Designing a nanobody against adenosylcobinamide kinase

A surface that mixes oily side chains with polar and acidic groups poses a chemical problem: a binder must cover the oily parts while supplying partners for the polar groups it takes away from water. This site on adenosylcobinamide kinase from Bacillales, formed mostly of helices and loops, is such a surface. All structures and binding outcomes here are computational predictions, and none is measured.

Target sequence: MIKTPSLIFISGGVRSGKSSFAERKAVEIANELGGQLNYLATGVPSDPEMRLRINKHKQDRVAGKYCWETIEQSNQIEKIADRLNGQDIILLDCVTTLLNNELFFSEQEWTEPFLNSVSDRIITGIKCIKNRAKTLIVVSNEVLYEPLDGNTIVFTYGRILGKIHQLLVKEADQAFLVEAGVPIVMKGVIR

Starting nanobody: QVQLQESGGGLVQAGGSLRLSCAASGNLFRGMFGGWYRQAPGKEREFVAGIMGSLTEDADSVKGRFTISRDNAKNTVYLQMNSLKPEDTAVYYCAAIDLLEGKFYWGQGTQVTVSS

Folding the sequences together gives this model.
């Protein structure tokens, strides 16, 4: 008996293969259960890596069985929820970029109330999309920072990203860590 | 890939001023930390000042004397050093941190020497 996860969280380092794994997971779900594939890009349009991925989806559309739609939304992701229905499979790429956009949109001081409001908005937005979509797949970066004495800005950023990741694992039906192209199950049943 | 080009170091008398510049290449934008660190002979590298977005931070040892700023159009971070003291003598390193990738980029360093 096949069970469709509502939320899948995928993390990994730079060049870990996490985005490719996330795309394969989305296509597997579409093959098994149907649905419209949507790539939700939170990066800036001029990003060379993002351009390459969008171009790959365009090439796949010409040659392939499934067509990816692209949604560009750099912040306030809850705004796309009204356009979704229960047939949409959403791949959100990525949380780290979304966090950066949300932190710098207002140019506010990084007080604890502000930081909590940013994390709450991101989690709430993800829940809104999850409730409207067939499946939401969320990709994020596992990042390592060198210890640098006296630098509280970078430390605070890492703490907030870590908090968001913990909350996402809690909400997810499945969670994976991708290392060197190999997905490691961190939560949920392997399919 | 990010490359950092430092300039502005040199010899100055105590009480004097210098301005260090760090021009960055590559895709440095939004969410990139820019900062200055220094290393005096026989000591570990220490934080001097940093800027990220509208946030700035200064080490206690330089507070009130050094000012960090940036010019987004030129992709450049500045360190204005006033009221220099002999204990400010060090190699000053520019750093950039790509928070999306978790990577640190360092310049080659520029010597600042403060004579009494």
């Amino acid at each position: 008996m096949i069970k469709t996860p509502s939320l899948i969280f995928i993390s990994g380092g730079v060049r870990s293969g996490k985005s490719s794994f996330a795309e394969r997971k989305a296509v597997e779900i579409a093959n098994e259960l149907g649905g419209q594939l949507n790539y939700l890009a939170t990066g800036v349009p001029s990003d060379p890596e993002m351009r390459l991925r969008i171009n790959k989806h365009k090439q796949d559309r010409v040659a392939g069985k499934y067509c990816w739609e692209t949604i560009e939304q750099s912040n306030q992701i809850e705004k796309i929820a009204d356009r979704l229905n229960g047939q949409d499979i959403i791949l959100l790429d990525c949380v780290t970029t979304l966090l950066n956009n949300e932190l710098f949109f207002s140019e506010q001081e990084w007080t604890e109330p502000f930081l909590n409001s940013v994390s709450d908005r991101i989690i709430t937005g993800i829940k809104c999309i999850k409730n409207r979509a067939k499946t939401l797949i969320v990709v994020s970066n596992e990042v390592l920072y060198e210890p640098l004495d006296g630098n509280t800005i970078v430390f605070t950023y890492g703490r907030i990203l870590g908090k968001i990741h913990q909350l996402l694992v809690k909400e997810a039906d499945q969670a994976f860590l991708v290392e060197a192209g190999v997905p490691i199950v961190m939560k949920g049943v392997i399919r | 890939q990010v490359q950092l080009q430092e300039s502005g170091g040199g010899l100055v008398q105590a009480g004097g001023s210098l301005r260090l510049s760090c021009a960055a290449s590559g895709n440095l934008f939004r969410g990139m930390f820019g900062g200055w660190y220094r290393q005096a002979p026989g000591k570990e590298r220490e934080f001097v000042a940093g800027i990220m977005g509208s946030l700035t931070e200064d080490a206690d040892s330089v507070k009130g004397r050094f000012t960090i700023s940036r010019d987004n159009a030129k992709n450049t971070v500045y360190l204005q050093m006033n009221s220099l003291k002999p204990e400010d003598t060090a190699v000053y390193y520019c750093a950039a941190i790509d928070l999306l990738e978790g990577k640190f980029y360092w310049g080659q360093g520029t010597q600042v020497t403060v004579s009494s």

Numbering runs sequentially along each chain rather than by an antibody scheme. Replacements are always in the binder, in its CDR loops, and the residues they contact are the target's. Each variant is built on the best design so far and compared with it. Replacements come in pairs, so their separate effects are uncertain.

Variant 1. What happens when two leucines turn aromatic, through p.Leu55Phe and p.Leu99Phe? Leu55 in CDR2 rests against Trp110 and Ile153. Leu99 in CDR3 meets Tyr145 and Tyr157, its backbone hydrogen-bonding to Tyr145. Result: The variant ranks lower. Phe55 loses Trp110 and Phe99 loses the hydrogen bond, suggesting that the rings fit less well.

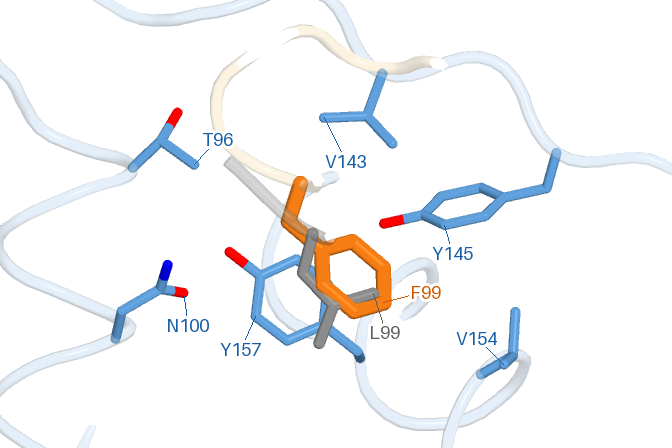
Replacement p.Leu99Phe near target Tyr145 and Tyr157, with the old side chain gray, the new one orange and target residues blue. In every panel, a dashed line is a polar contact in that particular model; only those that persist from model to model count as bonds in the text.

Variant 2. How does the design respond to p.Arg30Ala and p.Met52Leu? Arg30 in CDR1 hydrogen-bonds to Asn101, while Met52 in CDR2 touches Phe104, Trp110, Ile153 and Tyr157. Result: The rank is about the same, and neither replacement is kept. Ala30 makes no lasting contact, and Leu52 retains every partner but Tyr157. The arginine's bond appears dispensable.

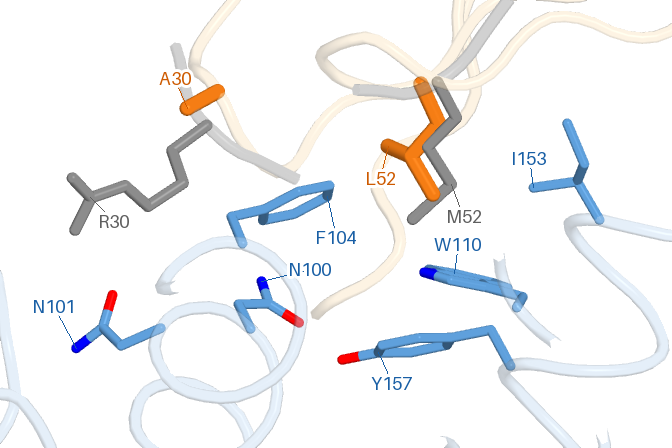
Replacements p.Met52Leu and p.Arg30Ala with target Asn101, Phe104, Trp110 and Ile153.

Variant 3. What follows from p.Ser54Asn and p.Glu57Leu, both in CDR2? Ser54 grazes Glu107. Glu57 lies against Thr152 and Ile153, hydrogen-bonding to the threonine's side chain and backbone. Result: A far weaker binder is expected. No reliable pose emerges, but leucine's inability to accept those bonds is a plausible cause.

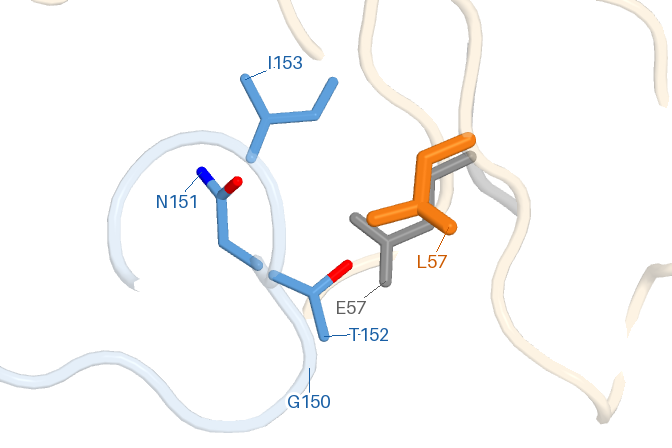
Replacement p.Glu57Leu beside target Thr152 and Ile153.

Variant 4. What about a charge reversal, p.Glu57Arg, with p.Phe104Tyr? Glu57 bonds to Thr152, and the binder's Phe104 in CDR3 leans on Leu148. Result: The pair is computed to be unfavorable, and the pose is uncertain. Arginine donates hydrogen bonds where glutamate accepts them, which may mismatch this helix.

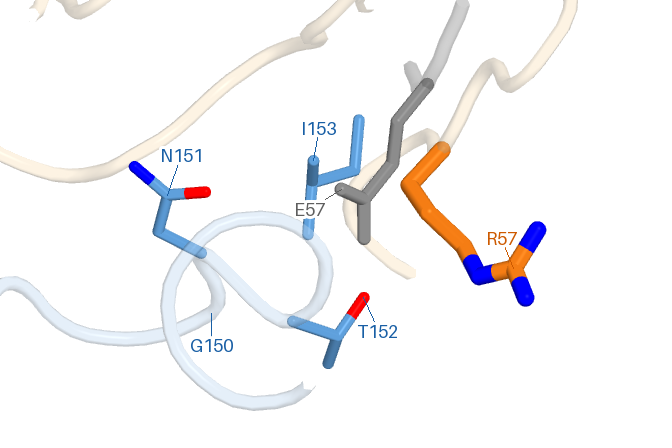
Replacement p.Glu57Arg near target Asn151, Thr152 and Ile153.

Variant 5. How do two amides, p.Ser54Gln and p.Ile97Asn, fare? Ser54 scarcely reaches Glu107, while Ile97 in CDR3 contacts Tyr145 and Val154. Result: The rank hardly moves, so the starting design stays. Gln54 finds no steady partner and Asn97 keeps only Val154, suggesting some tolerance at both positions.

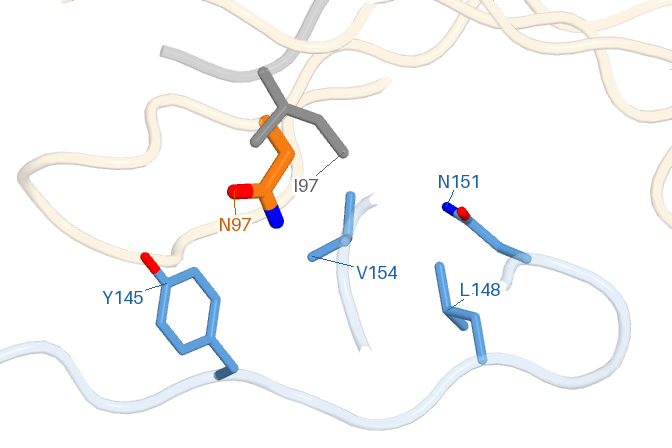
Replacement p.Ile97Asn with target Tyr145 and Val154.

Variant 6. What comes of p.Glu57Tyr and p.Leu99Pro? The old residues hydrogen-bond to Thr152 and Tyr145, respectively. Result: This variant is far inferior by the score and cannot be placed with confidence. Removing the carboxylate, constraining the CDR3 backbone, or both could be responsible.

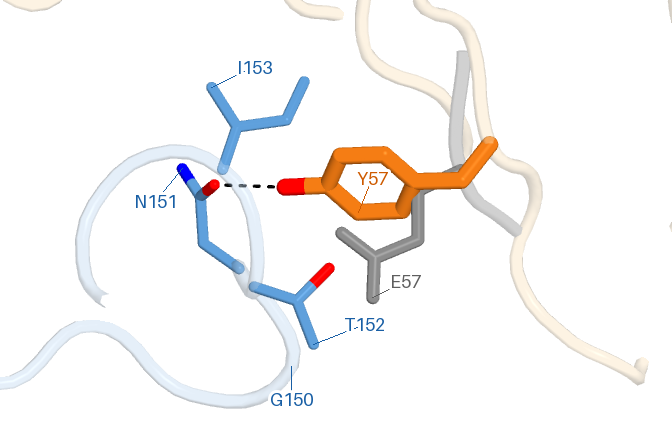
Replacement p.Glu57Tyr next to target Thr152 and Ile153.

Variant 7. What if one residue shrinks and another grows, with p.Phe33Val and p.Gly53Arg? Phe33 in CDR1 covers Asn151, Ile153 and Val154, while Gly53 in CDR2 only brushes the target's Phe104. Result: The variant ranks higher and becomes the best design so far. Val33 touches only Ile153, but Arg53 lies against the target's Phe104 and hydrogen-bonds to its backbone. That added reach may help, as may the room valine frees.

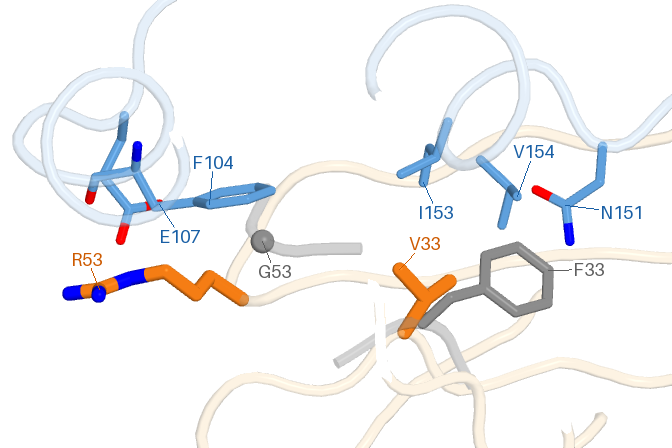
Replacements p.Phe33Val and p.Gly53Arg with target Phe104, Asn151, Ile153 and Val154.

Variant 8. How does this design take p.Glu57Leu and p.Ile97Glu? Glu57 now bonds to the Ile153 backbone as well as Thr152, and Ile97 touches Val154. Result: The pair is computed to be strongly unfavorable, with no dependable pose. It removes hydrogen-bond acceptors and puts a charge near an oily residue, and either could be costly.

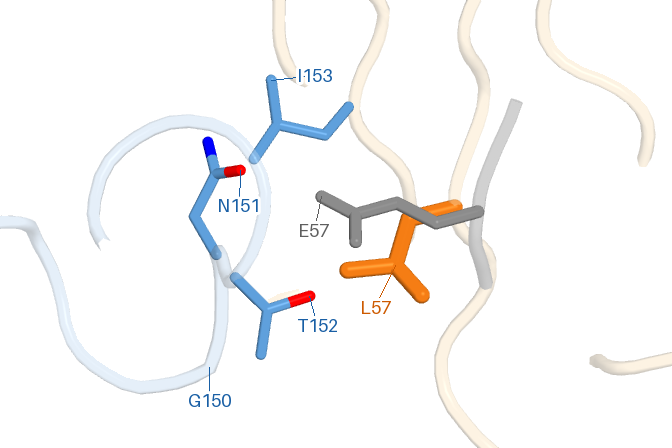
Replacement p.Glu57Leu near target Asn151, Thr152 and Ile153.

Variant 9. What do p.Met52Leu and p.Ser54Phe bring? Met52 contacts the target's Phe104 and Ile153, and Ser54 skims Glu107. Result: The score is essentially level, and neither is adopted. Leu52 adds Trp110, and Phe54 spreads over the target's Phe104, Glu107 and Gln108. Binder Val33 and Leu55 lose Ile153, perhaps offsetting the gains.

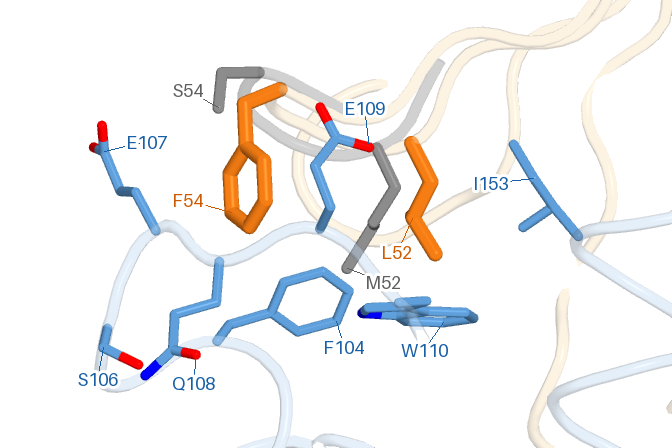
Replacements p.Met52Leu and p.Ser54Phe among target Phe104, Glu107, Gln108 and Trp110.

Variant 10. What is the effect of p.Leu55Met and p.Leu99Val? Leu55 meets Trp110 and Ile153. Leu99 touches the target's Phe104, Val154 and Tyr157, with a backbone bond to Tyr145. Result: A weaker binder is expected. Met55 keeps both partners, whereas Val99 touches only Tyr145 and Tyr157 and lacks the bond. The shorter side chain may fit this spot poorly.

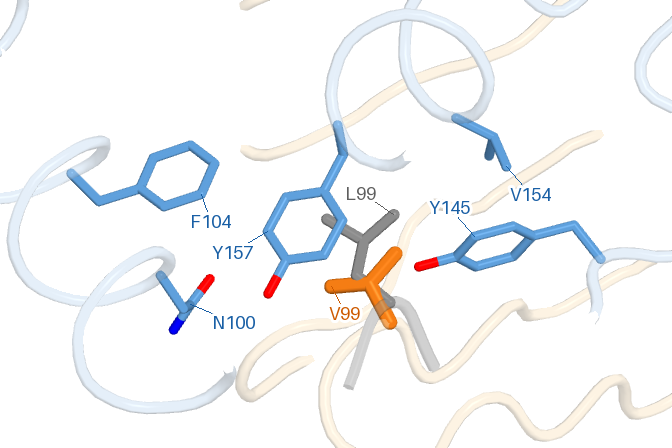
Replacement p.Leu99Val with target Tyr145, Val154 and Tyr157.

Variant 11. Where do p.Ser54Tyr and p.Glu101Arg lead? Ser54 has only its faint contact with Glu107, and Glu101 in CDR3 sits against Val14. Result: Superior by the score, this becomes the best design so far. Tyr54 covers the target's Phe104, Glu107 and Gln108 and hydrogen-bonds to the backbone of target Leu103 and Gln108. Arg101 keeps Val14 and forms a salt bridge with Glu49. Both the new bonds and the better charge match plausibly contribute.

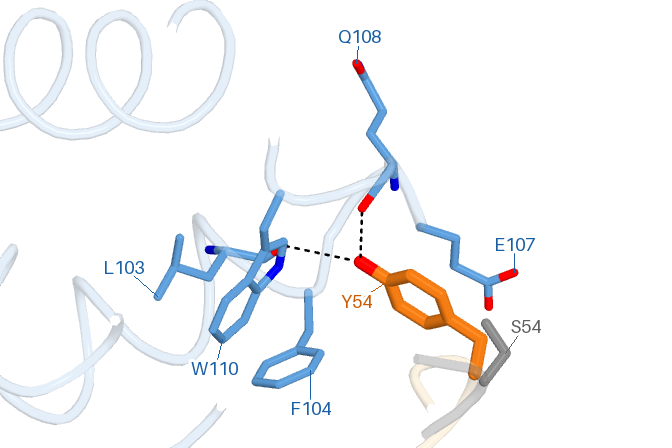
Replacement p.Ser54Tyr beside target Leu103, Phe104, Glu107 and Gln108.

Variant 12. What happens with p.Tyr54Asn and p.Phe104Ile? Tyr54 makes the contacts just described, and the binder's Phe104 lies on Glu146 and Leu148. Result: The variant ranks much lower. Ile104 keeps both partners, but Asn54 offers only a hydrogen bond to Glu107. Losing the tyrosine's surface and backbone bonds is the likelier cause.

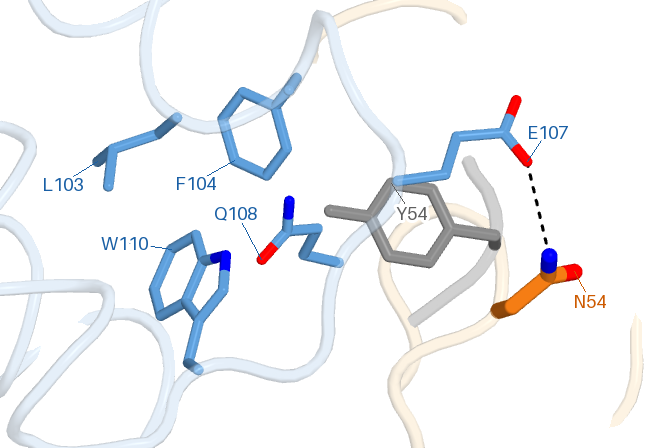
Replacement p.Tyr54Asn with target Leu103, Phe104, Glu107 and Gln108.

Variant 13. How does p.Met52Tyr combine with p.Glu57Leu? Met52 touches the target's Phe104 and Ile153, and Glu57 bonds to Thr152. Result: The combination is inferior by the score. Tyr52 keeps its partners and gains a hydrogen bond to Asn100. Leu57 rests on Thr152 and Ile153 without bonding, which suggests that contact alone cannot replace the carboxylate.

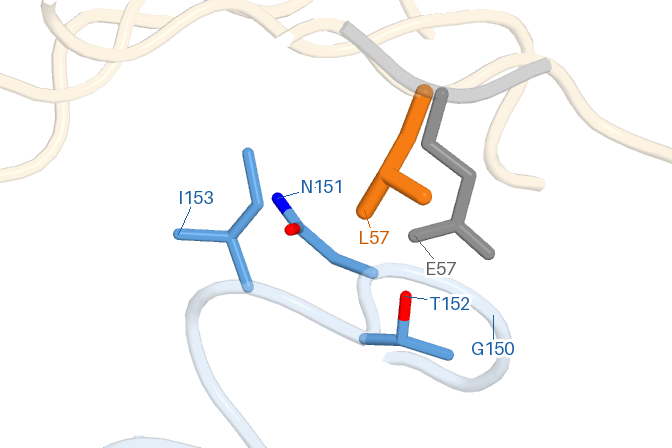
Replacement p.Glu57Leu with target Gly150, Asn151, Thr152 and Ile153.

Variant 14. What do p.Leu55Trp and p.Leu99Asn do? Leu55 contacts the target's Phe104 and Trp110. Leu99 meets Val154 and Tyr157 and bonds through its backbone to Tyr145. Result: Binding is expected to be much weaker, and no trustworthy pose is found. Tryptophan may crowd its neighbors, while asparagine may suit oily surroundings poorly.

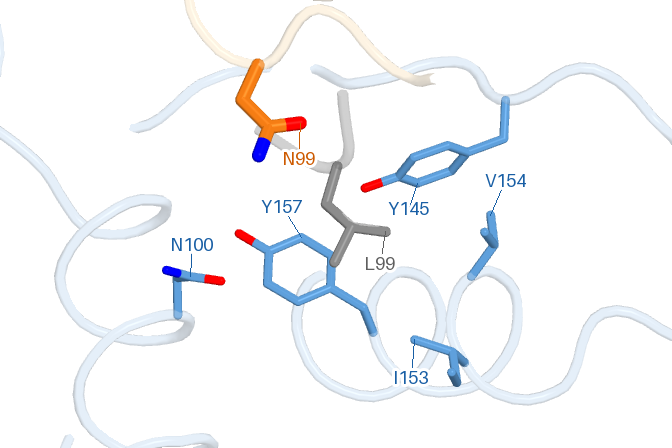
Replacement p.Leu99Asn, laid onto the earlier design's pose, near target Tyr145, Val154 and Tyr157.

Variant 15. How does CDR3 respond to p.Leu100Pro and p.Lys103Leu? Leu100 touches Thr96, Thr97 and Asn100, with a backbone bond to Asn141. Lys103 has no stable partner. Result: The pair is computed to be favorable and is carried forward. Pro100 keeps those contacts and adds a backbone bond to Thr96, while the binder's Leu103 just grazes Val14. Binder Arg101 gains a salt bridge with Asp47. Proline may hold the loop in a suitable shape.

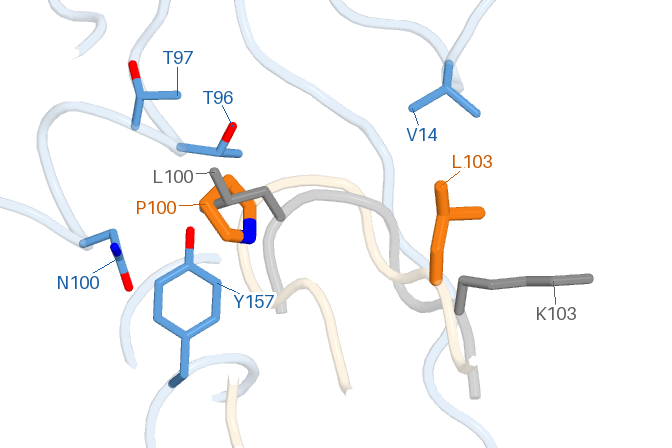
Replacements p.Leu100Pro and p.Lys103Leu with target Val14, Thr96, Thr97 and Asn100.

Variant 16. What changes with p.Arg53His and p.Tyr54Trp? Both old residues touch the target's Phe104, and Tyr54 also spans Glu107 and Gln108 with its backbone bonds. Result: The variant ranks about equally and is not kept. His53 holds the same contact. Trp54 adds Ser106 and keeps the bond to Gln108 but not to target Leu103, apparently an even trade.

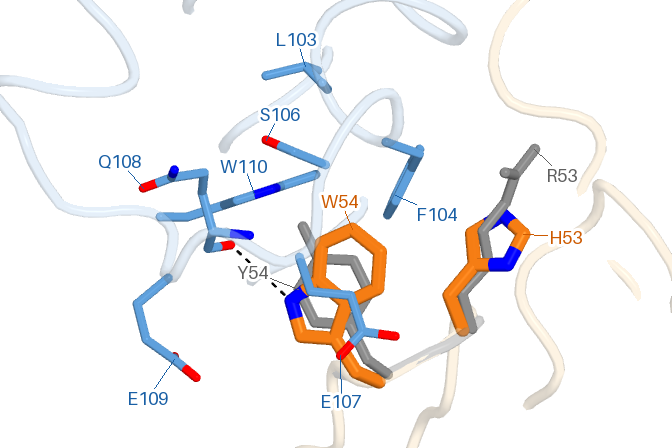
Replacements p.Tyr54Trp and p.Arg53His near target Phe104, Ser106, Glu107 and Gln108.

Variant 17. What about p.Tyr54Leu with p.Leu99Met? Tyr54 covers the target's Phe104, Glu107 and Gln108 and bonds to the nearby backbone, while Leu99 meets Tyr145, Val154 and Tyr157. Result: The variant ranks far lower. Leu54 hardly reaches Glu107, and Met99 keeps its backbone bond to Tyr145 but no longer rests against it. The missing ring at position 54 probably accounts for much of the drop.

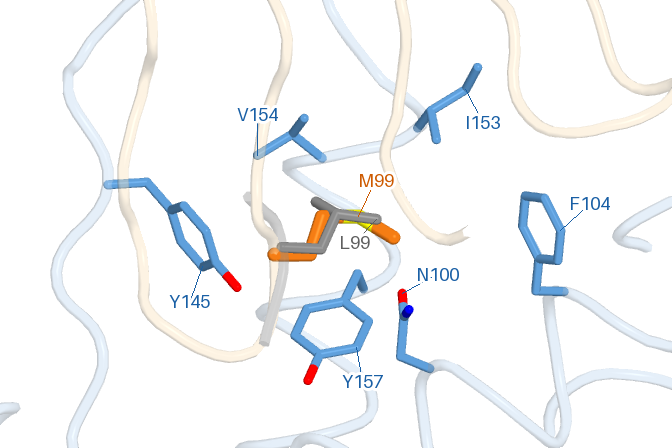
Replacement p.Leu99Met with target Tyr145, Val154 and Tyr157.

The best design overall is variant 15, which carries p.Phe33Val, p.Gly53Arg, p.Ser54Tyr, p.Leu100Pro, p.Glu101Arg and p.Lys103Leu. It ranks far higher than the start, and its interface is predicted with confidence.

Final nanobody: QVQLQESGGGLVQAGGSLRLSCAASGNLFRGMVGGWYRQAPGKEREFVAGIMRYLTEDADSVKGRFTISRDNAKNTVYLQMNSLKPEDTAVYYCAAIDLPRGLFYWGQGTQVTVSS

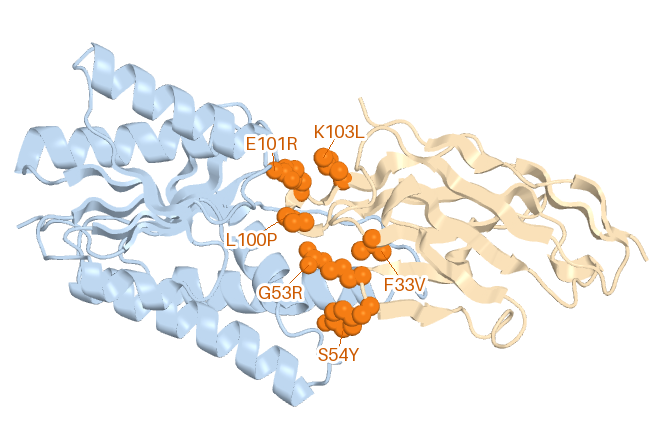
The whole final complex, with the target pale blue, the binder pale orange and side chains that differ from the start as orange spheres.

In CDR2, the predictions favor glutamate at binder position 57 to bond with target Thr152, and an aromatic hydrogen-bond donor, tyrosine or tryptophan, at 54 beside target Gln108. Arginine or histidine at 53, methionine or leucine at 52, and leucine at 55 cover the target's oily patch of Phe104, Trp110 and Ile153.

In CDR3, they favor leucine at 99 against target Tyr145, Val154 and Tyr157, proline at 100 by target Thr96, and arginine at 101 facing target Asp47 and Glu49. Binder Phe104 and framework Tyr37, Phe47 and Trp106 cover the target loop around Leu148 and Asn151, though the framework is untested.

With the caution that no replacement is tested alone, the predictions argue against giving up the binder's Glu57, exchanging its Leu55 or Leu99, or trading its Tyr54 for a smaller, nonaromatic side chain.